# Shaping a minibinder for a Campylobacter DUF1353 protein

The target is a DUF1353 domain-containing protein from Campylobacter, and the sequence used here may be just one domain of it. The site is a largely helical, hydrophobic surface with a few polar and positively charged residues.

Target sequence: MFVSDLIVSPMVGTRGTFRLKEDLIYKDIIVPKGFVYDGASIPSILTNMLPRFGYKYDRASCLHDWLYAATNTHNYNRKECDKLFYEAMISDKVNKNLAKLMYLAVRVFGSKYYGGDIVIKD

Starting binder, 63 residues in three helices: DFEEDAREFLEAALLVFREMKKEVKDPEAFRRNLRQARNILRKIFGHEPEFAEFSEELEKILQ

This is the structural model for those sequences.
Amino acid sequence: MFVSDLIVSPMVGTRGTFRLKEDLIYKDIIVPKGFVYDGASIPSILTNMLPRFGYKYDRASCLHDWLYAATNTHNYNRKECDKLFYEAMISDKVNKNLAKLMYLAVRVFGSKYYGGDIVIKD
Amino acid sequence: DFEEDAREFLEAALLVFREMKKEVKDPEAFRRNLRQARNILRKIFGHEPEFAEFSEELEKILQ
């Protein structure tokens, strides 16, 4: 369960990239303020049909991007990160069919993003 | 494991697309987006047996 709100600002000169203004906290996982991410880890085939922000999955997407980037800070493998993503969406009352679709999208298409670079800008 | 996830992904996509069709404000834009999605998915899954069924069901949604 999330114990904090998602507070972000868009990155200057970019579209679809955001900087976290306050820590995002899910259970014992802390996504630190300053984390730079691009929203949902969903392939572009869905982005034209599903707005990235304003949906109940926005907090879970930030968490998921963090777990994929910050692999040196936790012991979750990719599948465990994806299950945490699904759990977080359900906790935020995302529609079950949409949550399952998003989970399966990262299972099928997400491997190239796992172990990426962490960008923190205070 | 990948084949099972791919099958479930295509099935889950159809369920979500059907739900979206009920509330779409711009049907022509929706159909264009679905056709784009089909083309991308054909490049990835076109050789899988599940894609033929997915494509048939998507065509019904496009009508």

One part of the site includes the target's I45, M49, R52 and F53. The other runs from N95, in a loop, along a helix bearing N97, L101, L104, A105, R107, V108 and F109. The binder meets them with its first two helices.

Every structure and outcome here comes from computer prediction, with nothing measured in a lab. Each variant is compared with the baseline, the best design so far. Substitutions are always in the binder.

## 1. A37→I

What does a larger, branched side chain do in helix 2?

Result: A37→I is predicted to improve binding and joins the baseline. The alanine only grazes the target's I45, whereas isoleucine rests against both I45 and M49. The extra carbons probably fill space beside these greasy side chains, shielding them from water.

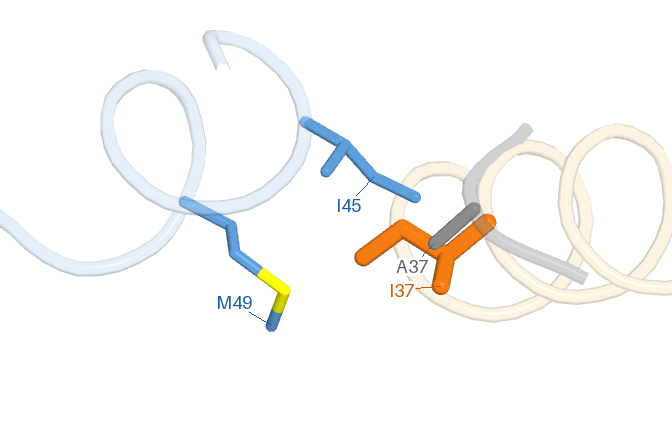
A37→I beside the target's I45 and M49, with the old side chain gray, the new one orange and target residues blue. In every panel, a dashed line is a polar contact in that particular model; the text follows the consensus of the predictions, so the two can differ.

## 2. A12→G, E23→M, L34→F and I37→M

How does the binder respond to two substitutions in each of its first two helices?

Result: The variant scores far below the baseline. Previously, A12 met the target's L101, E23 brushed R52, L34 met M49, and I37 met I45 and M49. The variant cannot be placed reliably, so its contacts are unknown. Glycine tends to destabilize helices, but any of the four could be responsible.

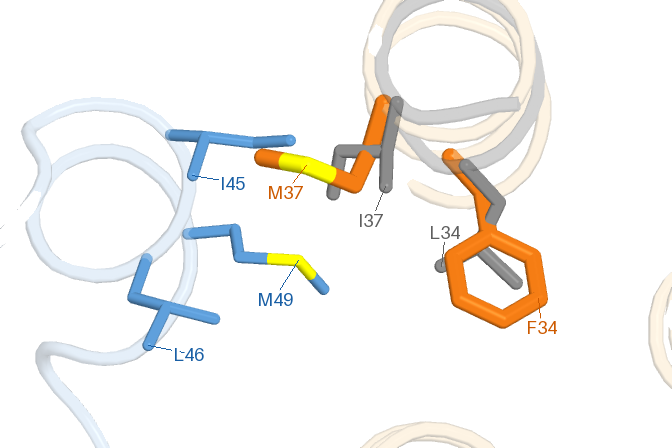
I37→M and L34→F near the target's I45, L46 and M49, with the variant laid onto the earlier design's pose.

## 3. N33→L

What if a polar residue in helix 2 becomes hydrophobic?

Result: Predicted binding is essentially unchanged, and the baseline stays. Asparagine lightly touches the target's M49, while leucine leans on N48. The binder's L34 also loses M49, so contacts seem to be traded with little net gain.

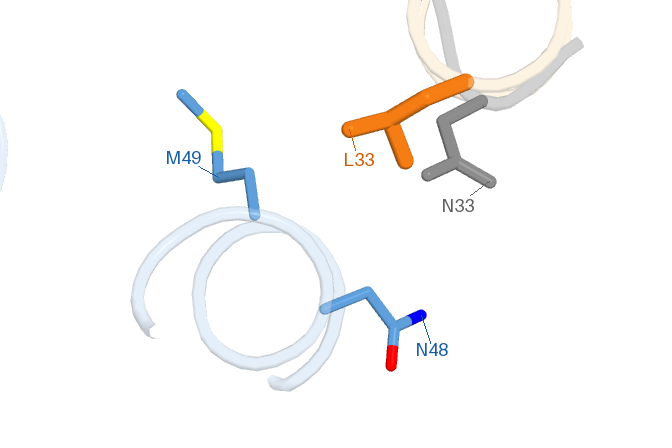
N33→L with the target's N48 and M49.

## 4. F9→L, M20→F, E23→Q and L41→V

What follows from three substitutions in helix 1 and one in helix 2?

Result: Together they are predicted to impair binding severely. Position 9 gives up the target's L101 and picks up V108. Position 20 leaves M49 and L50, keeping F53 and adding N95. Q23 meets F53 instead of skimming R52, and V41 loses leucine's faint touch on F109. The binder settles differently, with other contacts rearranged, so no single cause stands out.

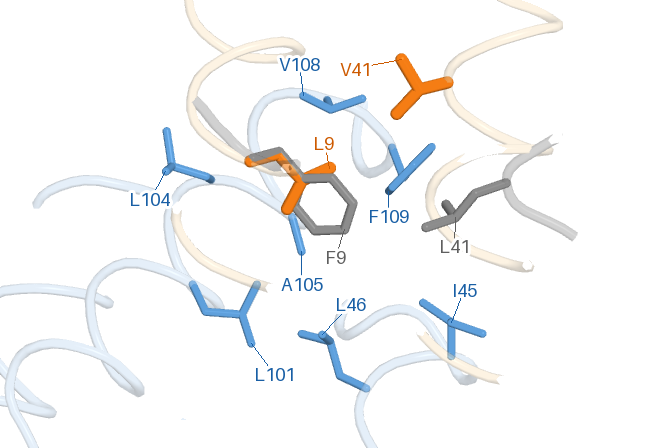
F9→L and L41→V among the target's I45, L46, L101, L104, A105, V108 and F109.

## 5. E8→F and E23→A

How does helix 1 fare with two glutamates made nonpolar?

Result: This pair scores well below the baseline, a large drop. Position 8 moves from the target's L104 to K100. A23 lies against R52, which glutamate only brushed, and makes a backbone hydrogen bond to it. The binder repositions, gaining a salt bridge from its E4 to the target's R107 but pulling F9 off L101, A105 and F109. The new contacts apparently cannot repay that lost hydrophobic burial.

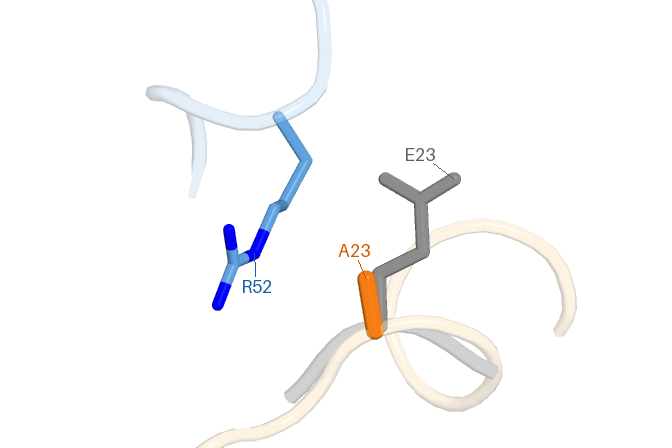
E23→A beside the target's R52, with the old binder laid onto the new pose.

## 6. E8→R and F9→L

What about a charge reversal next to a smaller hydrophobic residue in helix 1?

Result: A large loss of binding is predicted. R8 keeps glutamate's contact with the target's L104 but brings positive charge close to K100, where repulsion is plausible. L9 again exchanges L101 for V108. Either substitution could contribute.

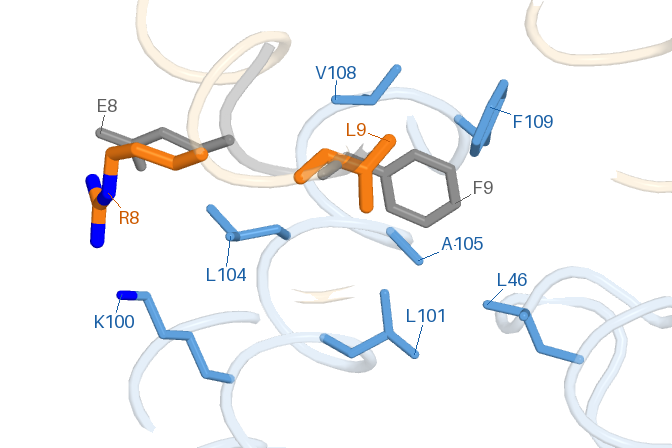
F9→L and E8→R near the target's L46, K100, L101, L104, A105, V108 and F109.

## 7. F9→L and M20→Y

What happens when helix 1 loses one aromatic ring and gains another?

Result: The variant lands far below the baseline. L9 lets go of the target's L101 and reaches V108. Tyrosine keeps methionine's contact with F53 and hydrogen-bonds to N95, but abandons M49 and L50. As the binder shifts, its L34 and I37 also leave M49, and I44 leaves F109. New polar contacts, including a salt bridge from its D5 to the target's R107, seem poor compensation.

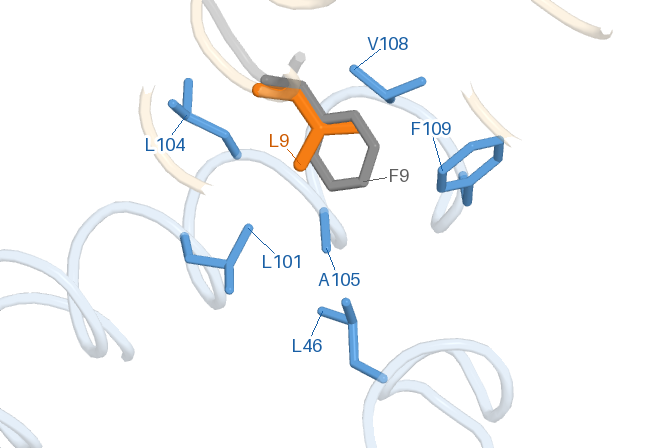
F9→L with the target's L46, L101, L104, A105, V108 and F109.

## 8. F9→L

What does this helix 1 substitution do alone?

Result: F9→L is predicted to impair binding, so phenylalanine stays. Its ring spans the target's L101, L104, A105 and F109, while leucine swaps L101 for V108. The broad ring probably fits this patch better. The drop is smaller than in variants 4, 6 and 7, suggesting that the accompanying substitutions there, including E8→R and M20→Y, add costs when combined with it.

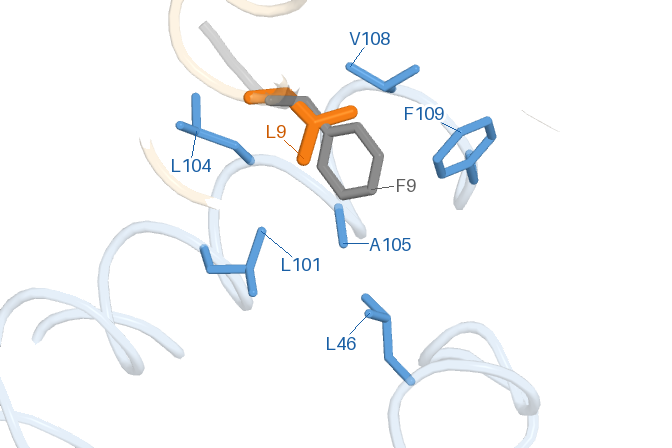
F9→L alone, facing the target's L46, L101, L104, A105, V108 and F109.

## 9. L15→F, E19→D, M20→E and L34→A

How do three substitutions late in helix 1 combine with a smaller residue in helix 2?

Result: The set scores far below the baseline. Before, L15 and E19 met the target's N97, the latter with a hydrogen bond. M20 lay against M49, L50 and F53, and L34 against M49. No dependable binding position emerges for the variant, leaving the cause unresolved.

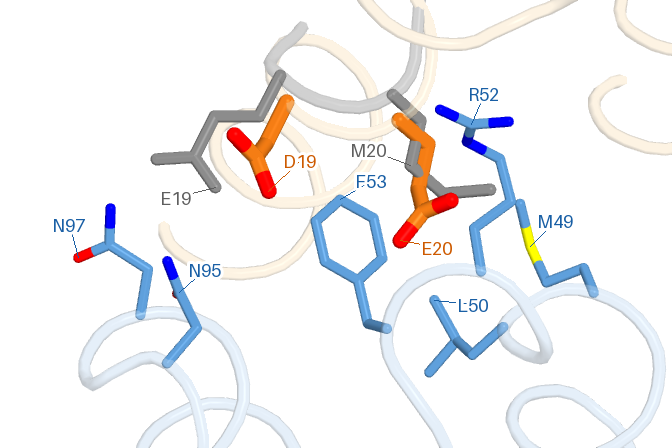
M20→E and E19→D near the target's M49, L50, R52, F53, N95 and N97, with the variant laid onto the earlier design's pose.

## 10. L15→K

Does a positive charge matter at this spot in helix 1?

Result: The variant scores level with the baseline and is not kept. Lysine touches the target's N97 just as leucine does. Its long carbon stem may do the same job beside this polar residue.

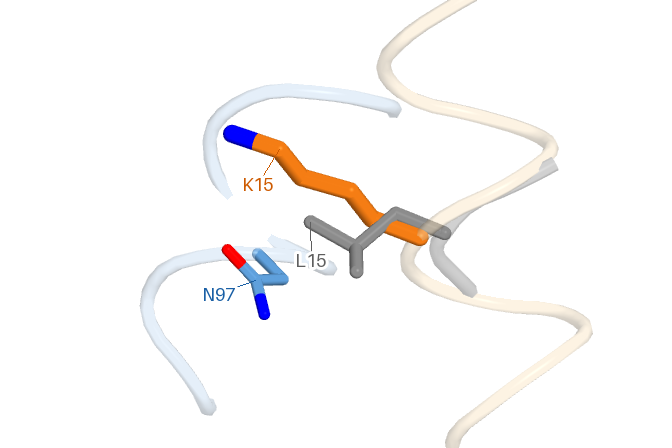
L15→K next to the target's N97.

## 11. K25→V

What does valine do in the loop after helix 1?

Result: Predicted binding holds steady, so the baseline stands. Neither side chain keeps in touch with the target, which probably explains the indifference.

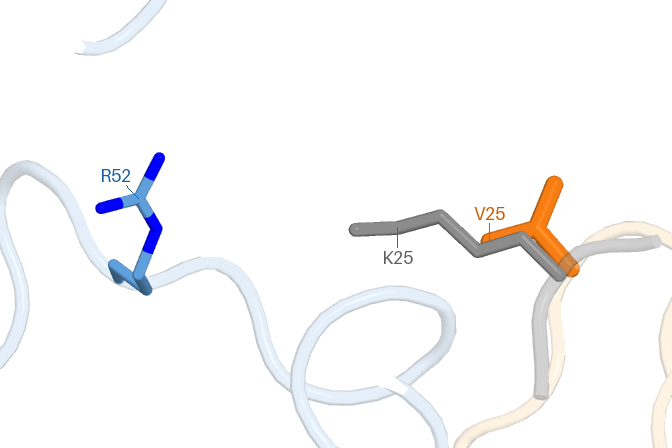
K25→V with the target's R52.

## 12. F2→L

What if the ring at the start of helix 1 becomes leucine?

Result: There is no real change in predicted binding, and F2 remains. Phenylalanine rests on the target's V108, while leucine finds no lasting partner. This contact appears dispensable, unlike the fit of F9.

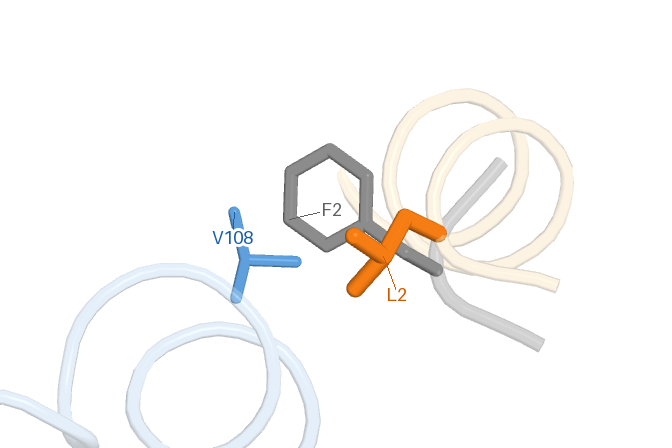
F2→L near the target's V108.

## 13. V16→W

How does a much bulkier residue fare midway along helix 1?

Result: It scores about even with the baseline and is set aside. Valine touches the target's F53, N97 and L101. Tryptophan keeps L101 and reaches L98 instead of the others, while the binder's M20 loses F53. Gains and losses may cancel.

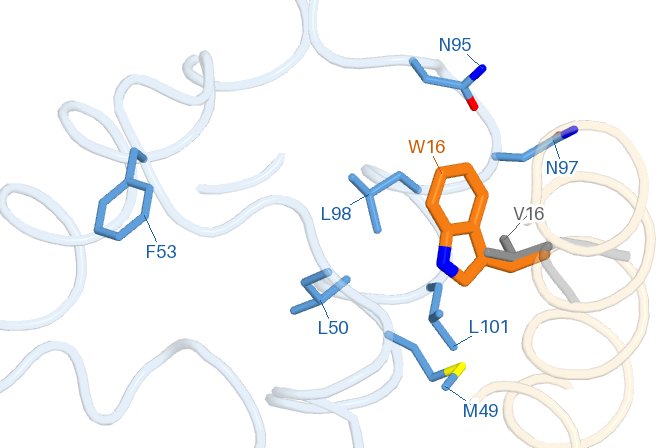
V16→W among the target's M49, L50, F53, N95, N97, L98 and L101.

## 14. K25→E

What does reversing the charge at this loop position do?

Result: Predicted binding stays much the same, as does the baseline. Like lysine and valine, glutamate forms no persistent target contact here, so its charge seems to matter little.

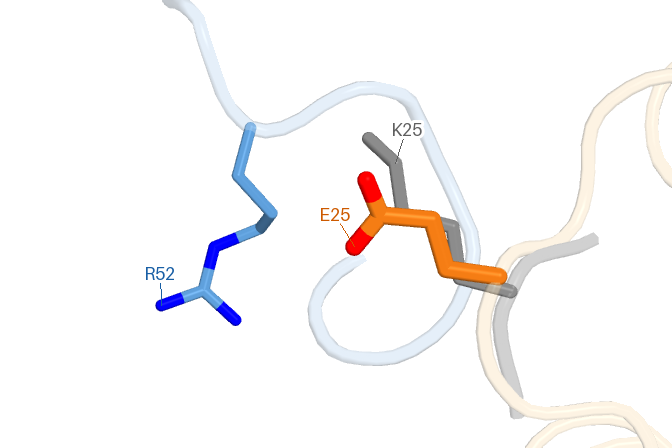
K25→E with the target's R52.

## 15. A13→L and E19→M

What comes of adding two hydrophobic side chains to helix 1?

Result: The pair scores above the baseline and is carried forward. Leucine settles against the target's L101, which alanine only skimmed. Methionine stays against N97 without glutamate's hydrogen bond, and the binder's L34 slips off M49. Better coverage of L101 is a plausible reason for the gain, though neither substitution is tested alone.

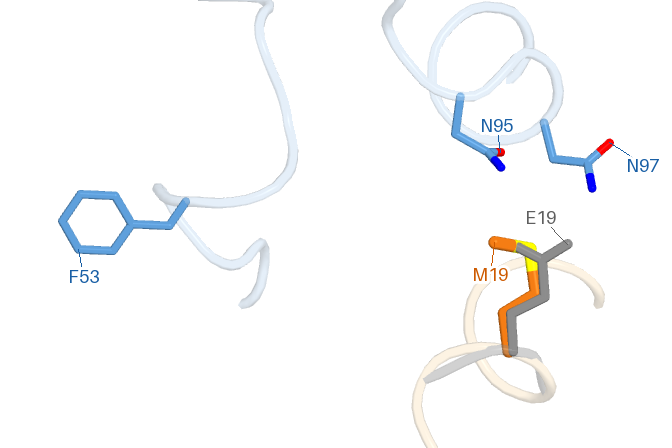
E19→M near the target's F53, N95 and N97.

## 16. E3→P, D5→L, I40→G and L58→V

What is the effect of substitutions spread across all three helices?

Result: They are predicted to improve binding, and all four enter the baseline. Aspartate at position 5 only brushes the target's L104, R107 and V108, whereas leucine lies against R107, perhaps along its carbon stem. G40 gives up isoleucine's contact with I45, and the binder's F2 leaves V108. Positions 3 and 58 stay clear of the target before and after. The contacts do not fully explain the gain, and the credit belongs to the set.

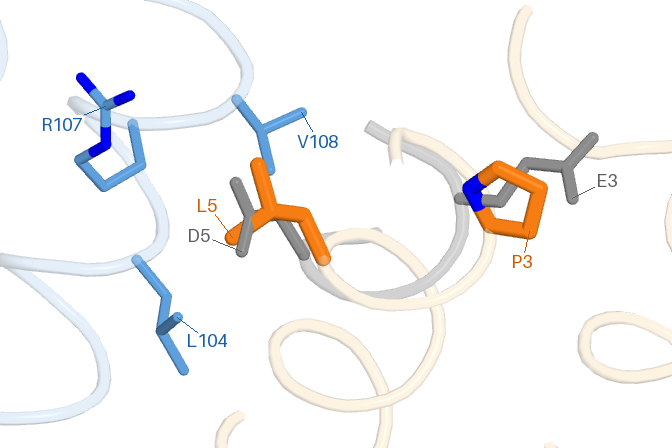
D5→L and E3→P near the target's L104, R107 and V108.

## 17. E8→P, V16→M, E23→V and F45→M

How do three substitutions along helix 1 work with the removal of a ring from helix 2?

Result: The variant falls far below the baseline. P8 retains only a trace of glutamate's contact with the target's L104, and M45 loses the ring's hold on F109. M16 adds L98 to N97 and L101, position 23 stays off the target, and the binder's F2 and L5 gain V108. A proline inside the helix and the lost aromatic contact are both plausible causes, neither isolated.

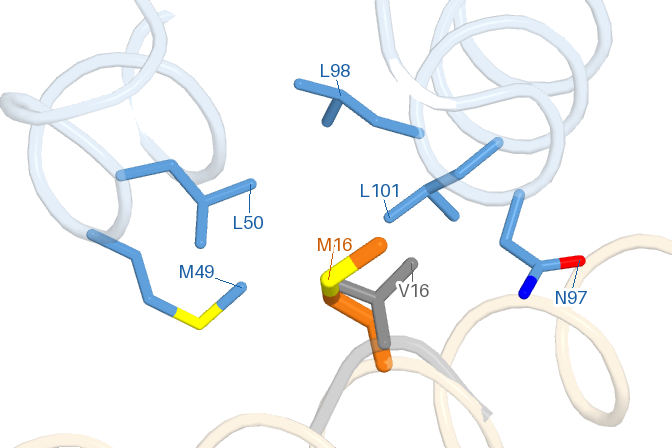
V16→M with the target's M49, L50, N97, L98 and L101.

## 18. P27→M

What happens when methionine replaces the proline at the start of helix 2?

Result: The variant ties with the baseline, roughly, and is not adopted. Neither residue engages the target, consistent with a position outside the interface.

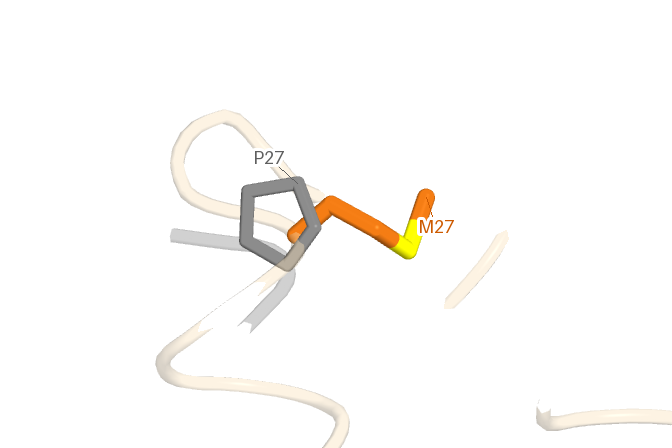
P27→M, with no target residue close enough to be drawn.

## 19. F17→M and M20→E

What does helix 1 do with one ring fewer and an added negative charge?

Result: Predicted binding is about the same, so the baseline holds. Position 17 loses the target's M49. Position 20 leaves M49 and F53 to form a salt bridge with R52, which may offset the lost hydrophobic contacts. M20→E is therefore tolerable in this setting, although it was also part of variant 9.

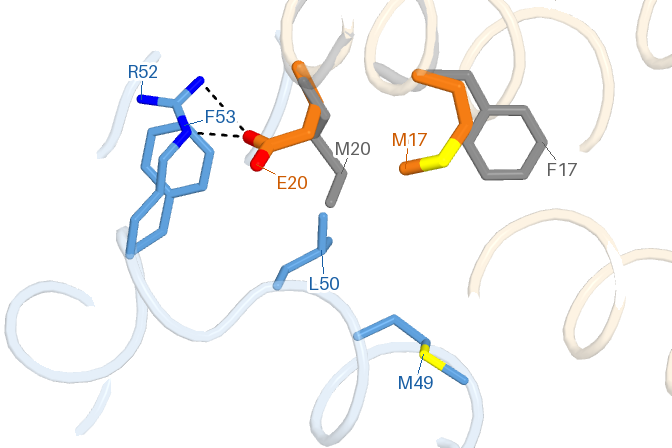
M20→E and F17→M near the target's M49, L50, R52 and F53.

## The final design

The best design is variant 16, carrying E3→P, D5→L, A13→L, E19→M, A37→I, I40→G and L58→V. It scores far above the starting binder, and its interface is predicted with confidence.

Final sequence: DFPELAREFLEALLLVFRMMKKEVKDPEAFRRNLRQIRNGLRKIFGHEPEFAEFSEEVEKILQ

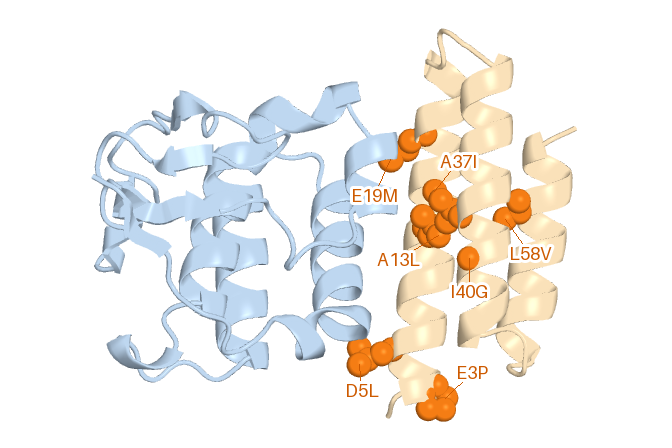
The final complex, with the target pale blue, the binder pale orange and side chains that differ from the start as orange spheres.

## What this target wants

The predictions favor broad hydrophobic coverage of two patches. On the first, the binder's aromatic F9 spans the target's L101, L104, A105 and F109. A12, L13 and V16 surround L101, while I44 and F45 cover F109. On the second, the binder's F17, M20, F30, N33, L34 and I37 gather around the target's M49, with M20 also reaching F53. Phenylalanine over leucine at position 9 and isoleucine over alanine at 37 are the clearest preferences, each tested alone.

Near the target's polar residues, the predictions accept nonpolar side chains: L5 against R107 and M19 against N95 and N97, both introduced with other substitutions. Binder positions 2, 15, 16, 25, 27 and 33 tolerate the single replacements tried.

The predictions argue against swapping F9 for leucine, or gaining polar contacts while the binder slides off its hydrophobic patches. More tentatively, since the evidence comes from combinations, they discourage positive charge at position 8 near the target's K100, proline at that same position, an aromatic ring at 20 and removal of the ring at 45.